User: The target is a MaoC-like domain-containing protein from Pseudonocardiaceae. Where does this nanobody sit on it?

Target: MTSAPRVGSTTSATRTISDDDIAACARLTGDFGAHHIAGMAGKKVAQGLLTLSGTPLLADDGVHVTGLDLRFLAPVFVGDEITTSVTVDAADGQDLAFTVVVTGATEVLRGTGTARLLDLG

Starting nanobody: DVQLVESGGGLVQPGGSLRLSCAASGFTFSSKSMGWFRQAPGKEREFIGAIDISGSILYYAVSEKGRFTISRDNSKNTLYLQMNSLRPEDTAVYYCAAARSPRLVIYEGSYLYWGQGTLVTVSS

Co-folded model of the target and the binder:
């Protein structure tokens, strides 16, 4: 049986949002909104789900997200650098509760969620 | 046969440094992201950090950031962990592991191949 990540642990990842990222996200999700593709005041805005992409822990093999409650707090533009942090809030057997925060110049996204940890053998 | 063999462990004084190596064989090293874990006596195995196939993208446990550096040399099929400013709390068996896929992962269940571990003891 695999162990849950340590309660209280935080892992973060930093990346820059590119034009290619926005185009890829549009193709995957169907979100071709004008403010994403053509931009606002000459700058493209990232899709909300794109700002959550590349999140540590949550997309790992054997981590099955079972619930997610998100708030989108500020836009992210092409060229912005964002940092995504995931904190393990609780673990009970193979069930995990977490907080995710994405920060650019300000906090751009915050959420909480739950996941089931699978033993892939 | 797949093998991951850690080396470089030993006894070191507080404040000292160690460089661990992990020699990989039996799989395409350059196609897998790699991670370091440790297990202190009486504790669960915990994630230290991971490095992607290019060597350019890394995750670290926030508590270890700044003291530990992960690197890889795909031409030598070798993963490294540079540990600086060591503390008695860093005493543990250190494991390298190969992920199931090229993606960076944290959850220990996402790792397919594991080494046998190398002991690091930080003590006066």
């Amino acid at each position: 049986m695999t162990s849950a990540p340590r309660v209280g642990s935080t892992t973060s990842a930093t990346r820059t949002i590119s034009d290619d990222d926005i185009a890829a996200c549009a193709r995957l999700t169907g979100d071709f909104g004008a403010h994403h593709i053509a931009g606002m005041a000459g700058k493209k805005v990232a899709q909300g789900l794109l700002t959550l992409s590349g999140t540590p822990l949550l997309a790992d093999d054997g981590v099955h997200v079972t619930g997610l409650d998100l708030r989108f707090l500020a836009p992210v533009f092409v060229g912005d650098e964002i940092t995504t942090s995931v904190t393990v809030d609780a673990a009970d057997g193979q069930d995990l509760a977490f907080t995710v925060v994405v920060t650019g110049a300000t906090e751009v996204l915050r959420g909480t969620g739950t996941a089931r940890l699978l033993d892939l053998g | 046969d797949v093998q991951l063999v850690e080396s470089g462990g030993g006894l070191v004084q507080p404040g000292g440094s160690l460089r661990l190596s992990c020699a990989a064989s039996g799989f395409t090293f350059s196609s897998k992201s790699m991670g370091w874990f440790r297990q202190a006596p009486g504790k669960e195995r915990e994630f230290i950090g991971a490095i992607d196939i290019s060597g350019s993208i890394l995750y670290y446990a926030v508590s270890e950031k700044g003291r530990f550096t992960i690197s890889r040399d795909n031409s030598k099929n070798t993963l490294y962990l540079q540990m600086n400013s060591l503390r008695p709390e860093d005493t543990a068996v250190y494991y390298c592991a190969a992920a199931r896929s090229p993606r960076l992962v944290i959850y220990e269940g996402s790792y397919l191949y594991w080494g046998q571990g190398t002991l690091v003891t930080v003590s006066s």

Advisor: The site combines strand residues, including target Thr10 to Thr14, Val63 and Leu117, with loops near both termini and from Gly54 to Gly62. The binder's framework and CDR2 meet the Thr10 strand, while CDR3 lies around target Asp60 and Asp61. Numbering is sequential along each chain, with no antibody scheme. All structures and binding effects here are computed, and none has been checked by experiment.

User: What happens with binder Val105 to Gly and Gly109 to Arg?

Advisor: Predicted binding is stronger, and this design becomes the current lead. In CDR3, Gly105 gives up packing against target Asp60, while Arg109 reaches far beyond glycine, hydrogen-bonding to the backbone of target Asp61, Gly62 and Leu118 and resting against Leu117 and Leu120. Other contacts shift too, so neither mutation earns sole credit.

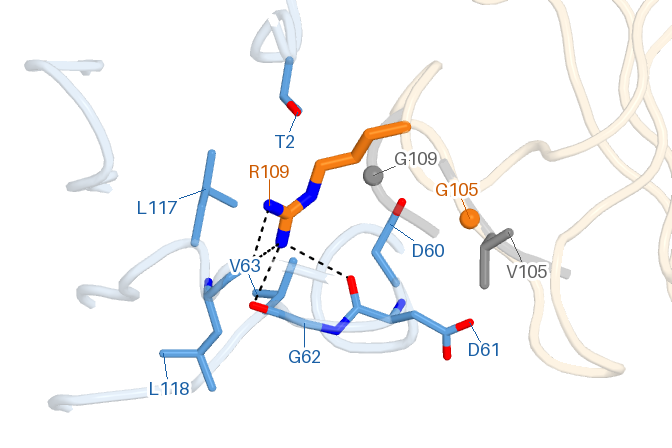
Gly109 to Arg and Val105 to Gly near target Asp60, Asp61 and Leu118, with old side chains gray, new ones orange and target residues blue. Throughout, dashed lines are the polar contacts of just the one model drawn; only those that persist from model to model count as bonds in the text.

User: And Tyr59 to Phe with Arg103 to Leu?

Advisor: The pair is predicted to be harmless, and the current lead stays. In CDR2, Phe59 still covers target Thr11, Ala13 and Pro56 but loses the hydrogen bond to Gly54. In CDR3, Leu103 gives up a hydrogen bond to target Ala59 and a salt bridge with Asp61. These polar links seem dispensable.

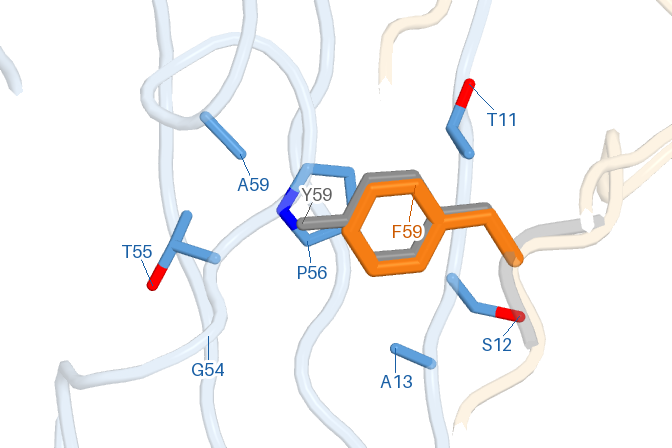
Tyr59 to Phe beside target Thr11, Ala13 and Pro56.

User: Tyr59 to Thr with Arg109 to His?

Advisor: Predicted affinity falls sharply. No reliable binding arrangement emerges, so the new contacts are unknown. Threonine lacks the ring that covered target Pro56, and histidine lacks arginine's reach; either could matter.

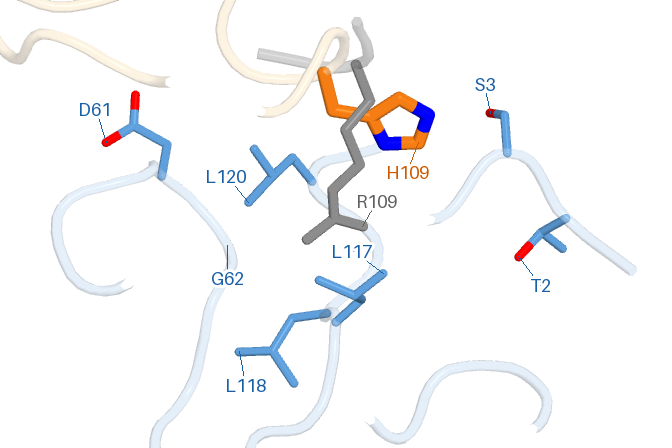
Arg109 to His near target Asp61, Gly62 and Leu118.

User: What about Tyr59 to Leu and Glu108 to Asn?

Advisor: Predicted binding is much weaker, with the binder's placement uncertain. Glu108 in CDR3 only grazed target Ser3, so losing the flat ring at binder position 59 seems the likelier cause.

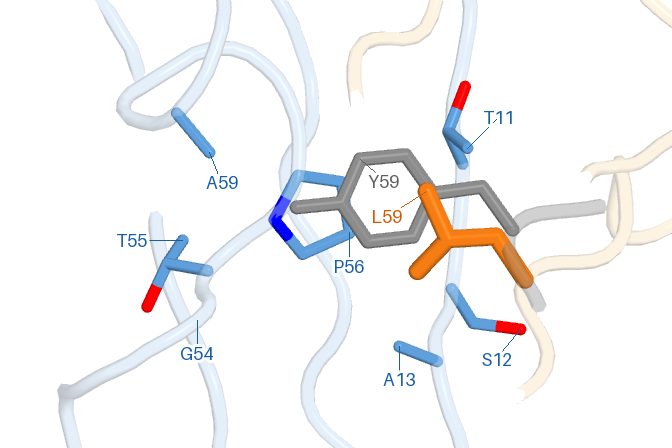
Tyr59 to Leu beside target Ala13 and Pro56.

User: Arg100 to Asn with Arg109 to Ile?

Advisor: This is predicted to be very harmful, and the complex is poorly defined. Arg100 in CDR3 had little contact to lose. Suspicion falls on Ile109, whose side chain cannot donate hydrogen bonds to the target backbone.

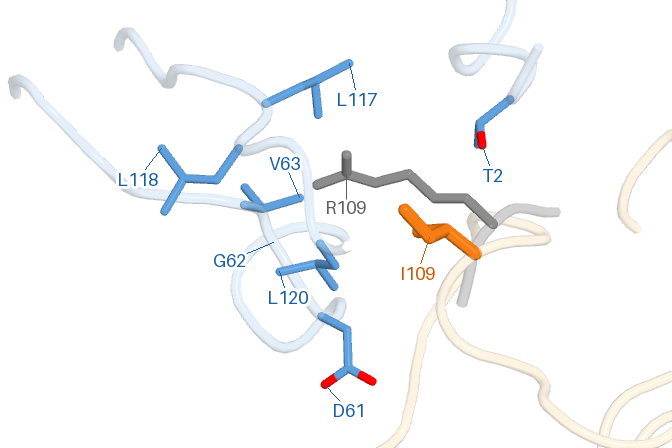
Arg109 to Ile near target Gly62 and Leu118.

User: Arg109 to Met with Ser110 to Arg?

Advisor: Predicted affinity falls. The new contacts are unclear, but methionine offers length without arginine's hydrogen-bond donors, and a bulky residue replaces the CDR3 serine that bonded to target Asp60.

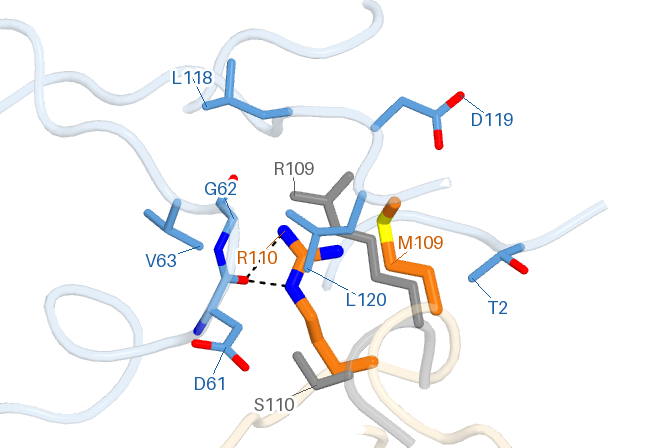
Arg109 to Met and Ser110 to Arg near target Asp61 and Leu118.

User: How do Tyr107 to Asn and Arg109 to Tyr fare?

Advisor: Predicted binding is far weaker, with no trustworthy placement. Tyr107 in CDR3 nestled among target residues including Pro5, Leu57, Val63 and Leu117. Small, polar asparagine probably suits that nonpolar patch poorly, though Arg109 is lost as well.

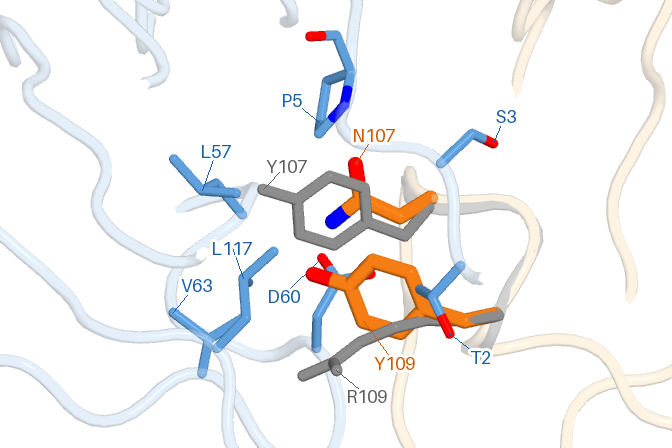
Tyr107 to Asn and Arg109 to Tyr, overlaid on the current lead's pose, near target Pro5, Leu57 and Leu117.

User: Tyr107 to Asp with Arg109 to Ile?

Advisor: Predicted affinity falls steeply. The geometry is unresolved, but aspartate would bring negative charge to that same patch, beside target Asp60, while isoleucine would forfeit Arg109's hydrogen bonds.

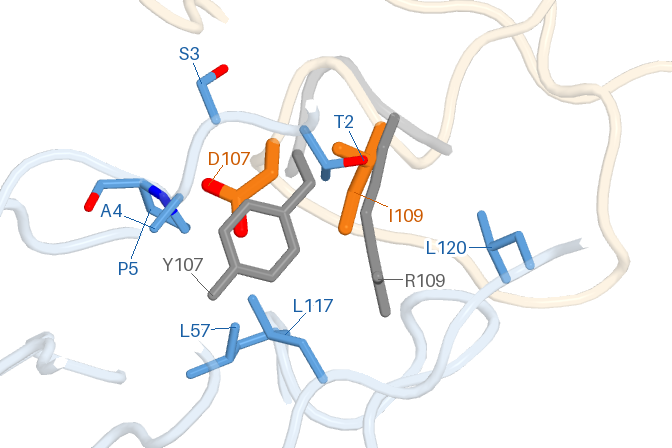
Tyr107 to Asp and Arg109 to Ile, overlaid on the current lead's pose, near target Pro5 and Leu117.

User: Ile106 to Asn with Arg109 to Ser?

Advisor: Together they are predicted to be strongly harmful, and the binder cannot be placed reliably. Ile106 in CDR3 lay against target Pro5, Thr11 and Leu57. Asparagine may spoil that packing, and serine is probably too short to replace Arg109.

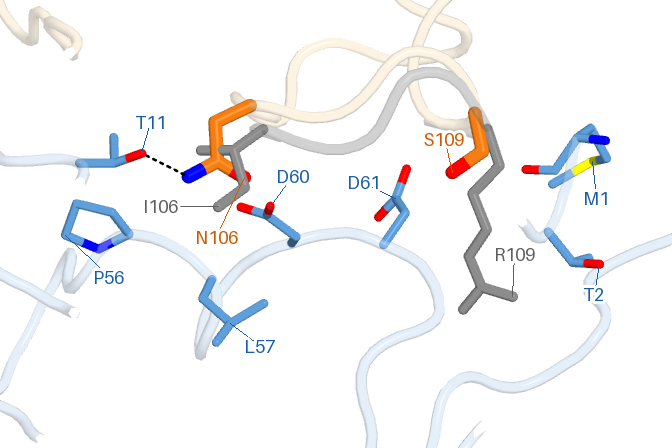
Ile106 to Asn and Arg109 to Ser near target Thr11, Leu57 and Asp61.

User: And Tyr59 to Gln with Arg109 to Met?

Advisor: Much weaker binding is predicted, without a dependable structure. These flexible side chains plausibly replace neither the ring on target Pro56 nor arginine's bonds to the target backbone.

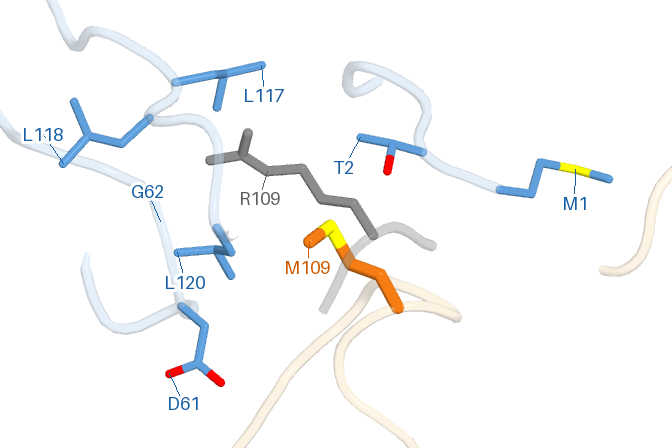
Arg109 to Met near target Asp61, Gly62 and Leu118.

User: Tyr59 to Phe with Ser110 to Arg?

Advisor: This design has weaker predicted binding. Phe59 keeps target Ala13 and Pro56 but loses Thr11 and Gly54. Arg110 trades serine's hydrogen bond to target Asp60 for a salt bridge with Asp61, and binder Tyr107 leaves target Leu117. Since Phe59 was tolerated earlier, Arg110 is the likelier burden despite its complementary charge.

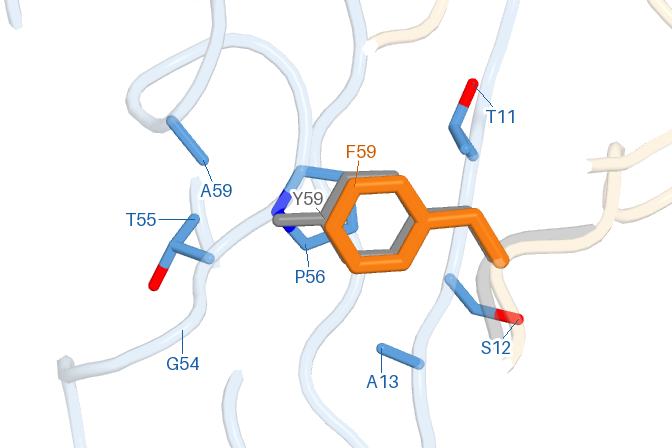
Tyr59 to Phe beside target Ala13, Gly54 and Pro56.

User: Tyr59 to His with Ser110 to Tyr?

Advisor: A large fall in affinity is predicted, and the new interface is uncertain. The more polar histidine may cover target Ala13 and Pro56 less well, and tyrosine may crowd the space where serine met target Asp60.

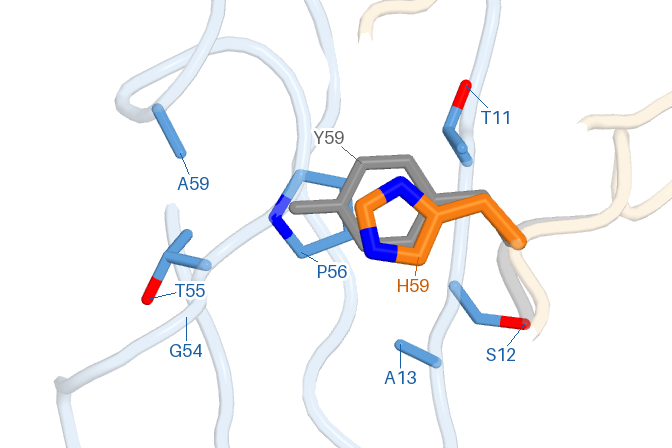
Tyr59 to His beside target Thr11, Ala13 and Pro56.

User: What of Leu104 to Arg and Gly105 to His?

Advisor: These CDR3 mutations are predicted to be harmful. Both old residues only brushed the target near Asp60, and the new ones cannot be located with confidence, so contacts do not explain the result.

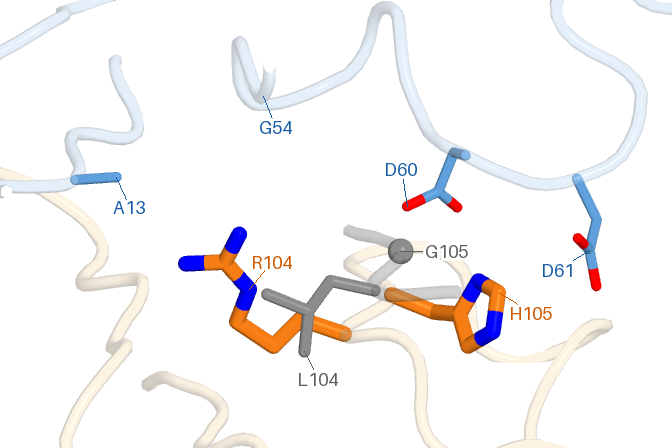
Gly105 to His and Leu104 to Arg near target Asp60 and Asp61.

User: Tyr107 to Leu with Glu108 to Thr?

Advisor: Predicted affinity rises greatly, making this the current lead. Leu107 touches less of the target than tyrosine did, but keeps Pro5, Leu57 and the bond from its own backbone to Asp60. Thr108, like glutamate, only skims the target's N-terminus. Binder Glu46 regains a salt bridge with target Arg6 seen in the starting design, and binder Ser110 bonds to the backbone of target Asp61, while binder Ile106 loses target Pro5. Leucine may fit more easily, or removing a negative charge may help near this acidic loop; the two effects are not separated.

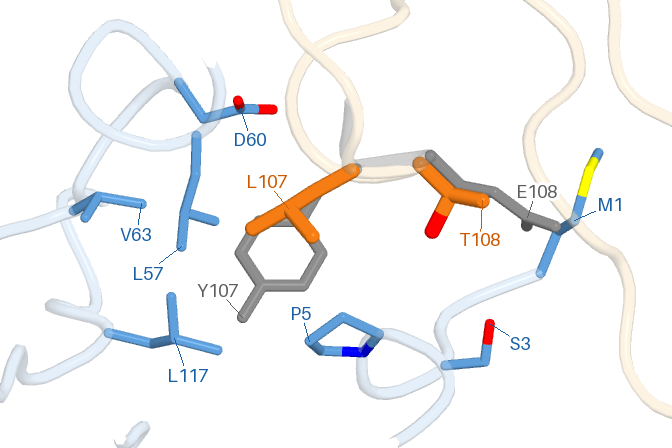
Tyr107 to Leu and Glu108 to Thr near target Ser3, Pro5, Leu57 and Asp60.

User: Ile53 to Gly with Arg100 to Lys?

Advisor: Predicted binding is essentially unchanged, so neither mutation is kept. Position 53 in CDR2 has no lasting target contact either way. Lys100 forms a salt bridge with target Asp61, which arginine hardly reached, without evident net benefit.

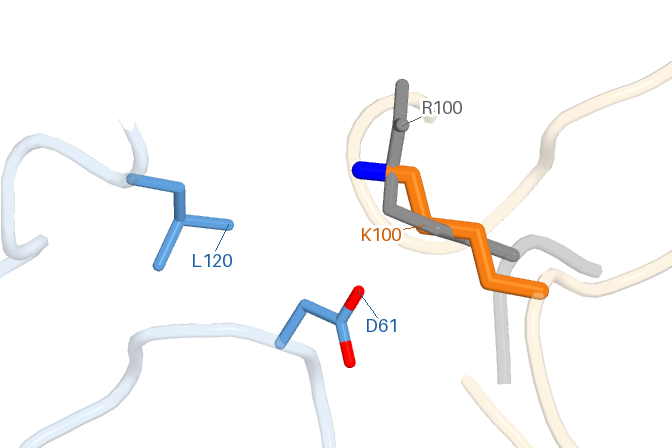
Arg100 to Lys near target Asp61 and Leu120.

User: Which design is best overall?

Advisor: The one carrying Val105 to Gly, Tyr107 to Leu, Glu108 to Thr and Gly109 to Arg. Its predicted binding is far stronger than the starting design's, with moderate confidence in the modeled interface.

Final nanobody: DVQLVESGGGLVQPGGSLRLSCAASGFTFSSKSMGWFRQAPGKEREFIGAIDISGSILYYAVSEKGRFTISRDNSKNTLYLQMNSLRPEDTAVYYCAAARSPRLGILTRSYLYWGQGTLVTVSS

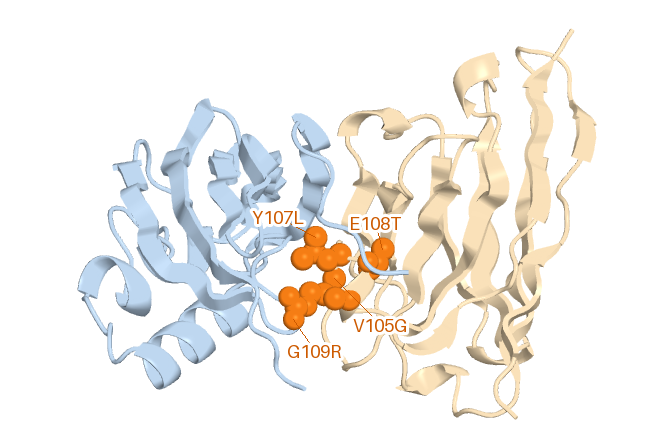
The final complex, with the target pale blue, the binder pale orange and side chains that differ from the start as orange spheres.

User: What does this target want from a binder?

Advisor: The predictions favor tyrosine or phenylalanine at binder position 59, against target Ala13 and Pro56, and nonpolar Ile106 and Leu107 against target Leu57, their backbones bonding to Asp60. They also favor Arg109 reaching the backbone of target Asp61 and Leu118, a small hydrogen-bonding serine at binder position 110, and possibly Gly105 and a neutral Thr108. In the framework, Tyr60 and Val62 pair backbone to backbone with target Ser12 and Thr10.

Because the mutations come in pairs, these preferences are inferences. On that basis, the predictions argue against replacing binder Arg109, putting aliphatic or smaller polar residues at 59, making 106 or 107 small and polar, and adding bulk at 110. An extra salt bridge to target Asp61 is no assurance of stronger predicted binding.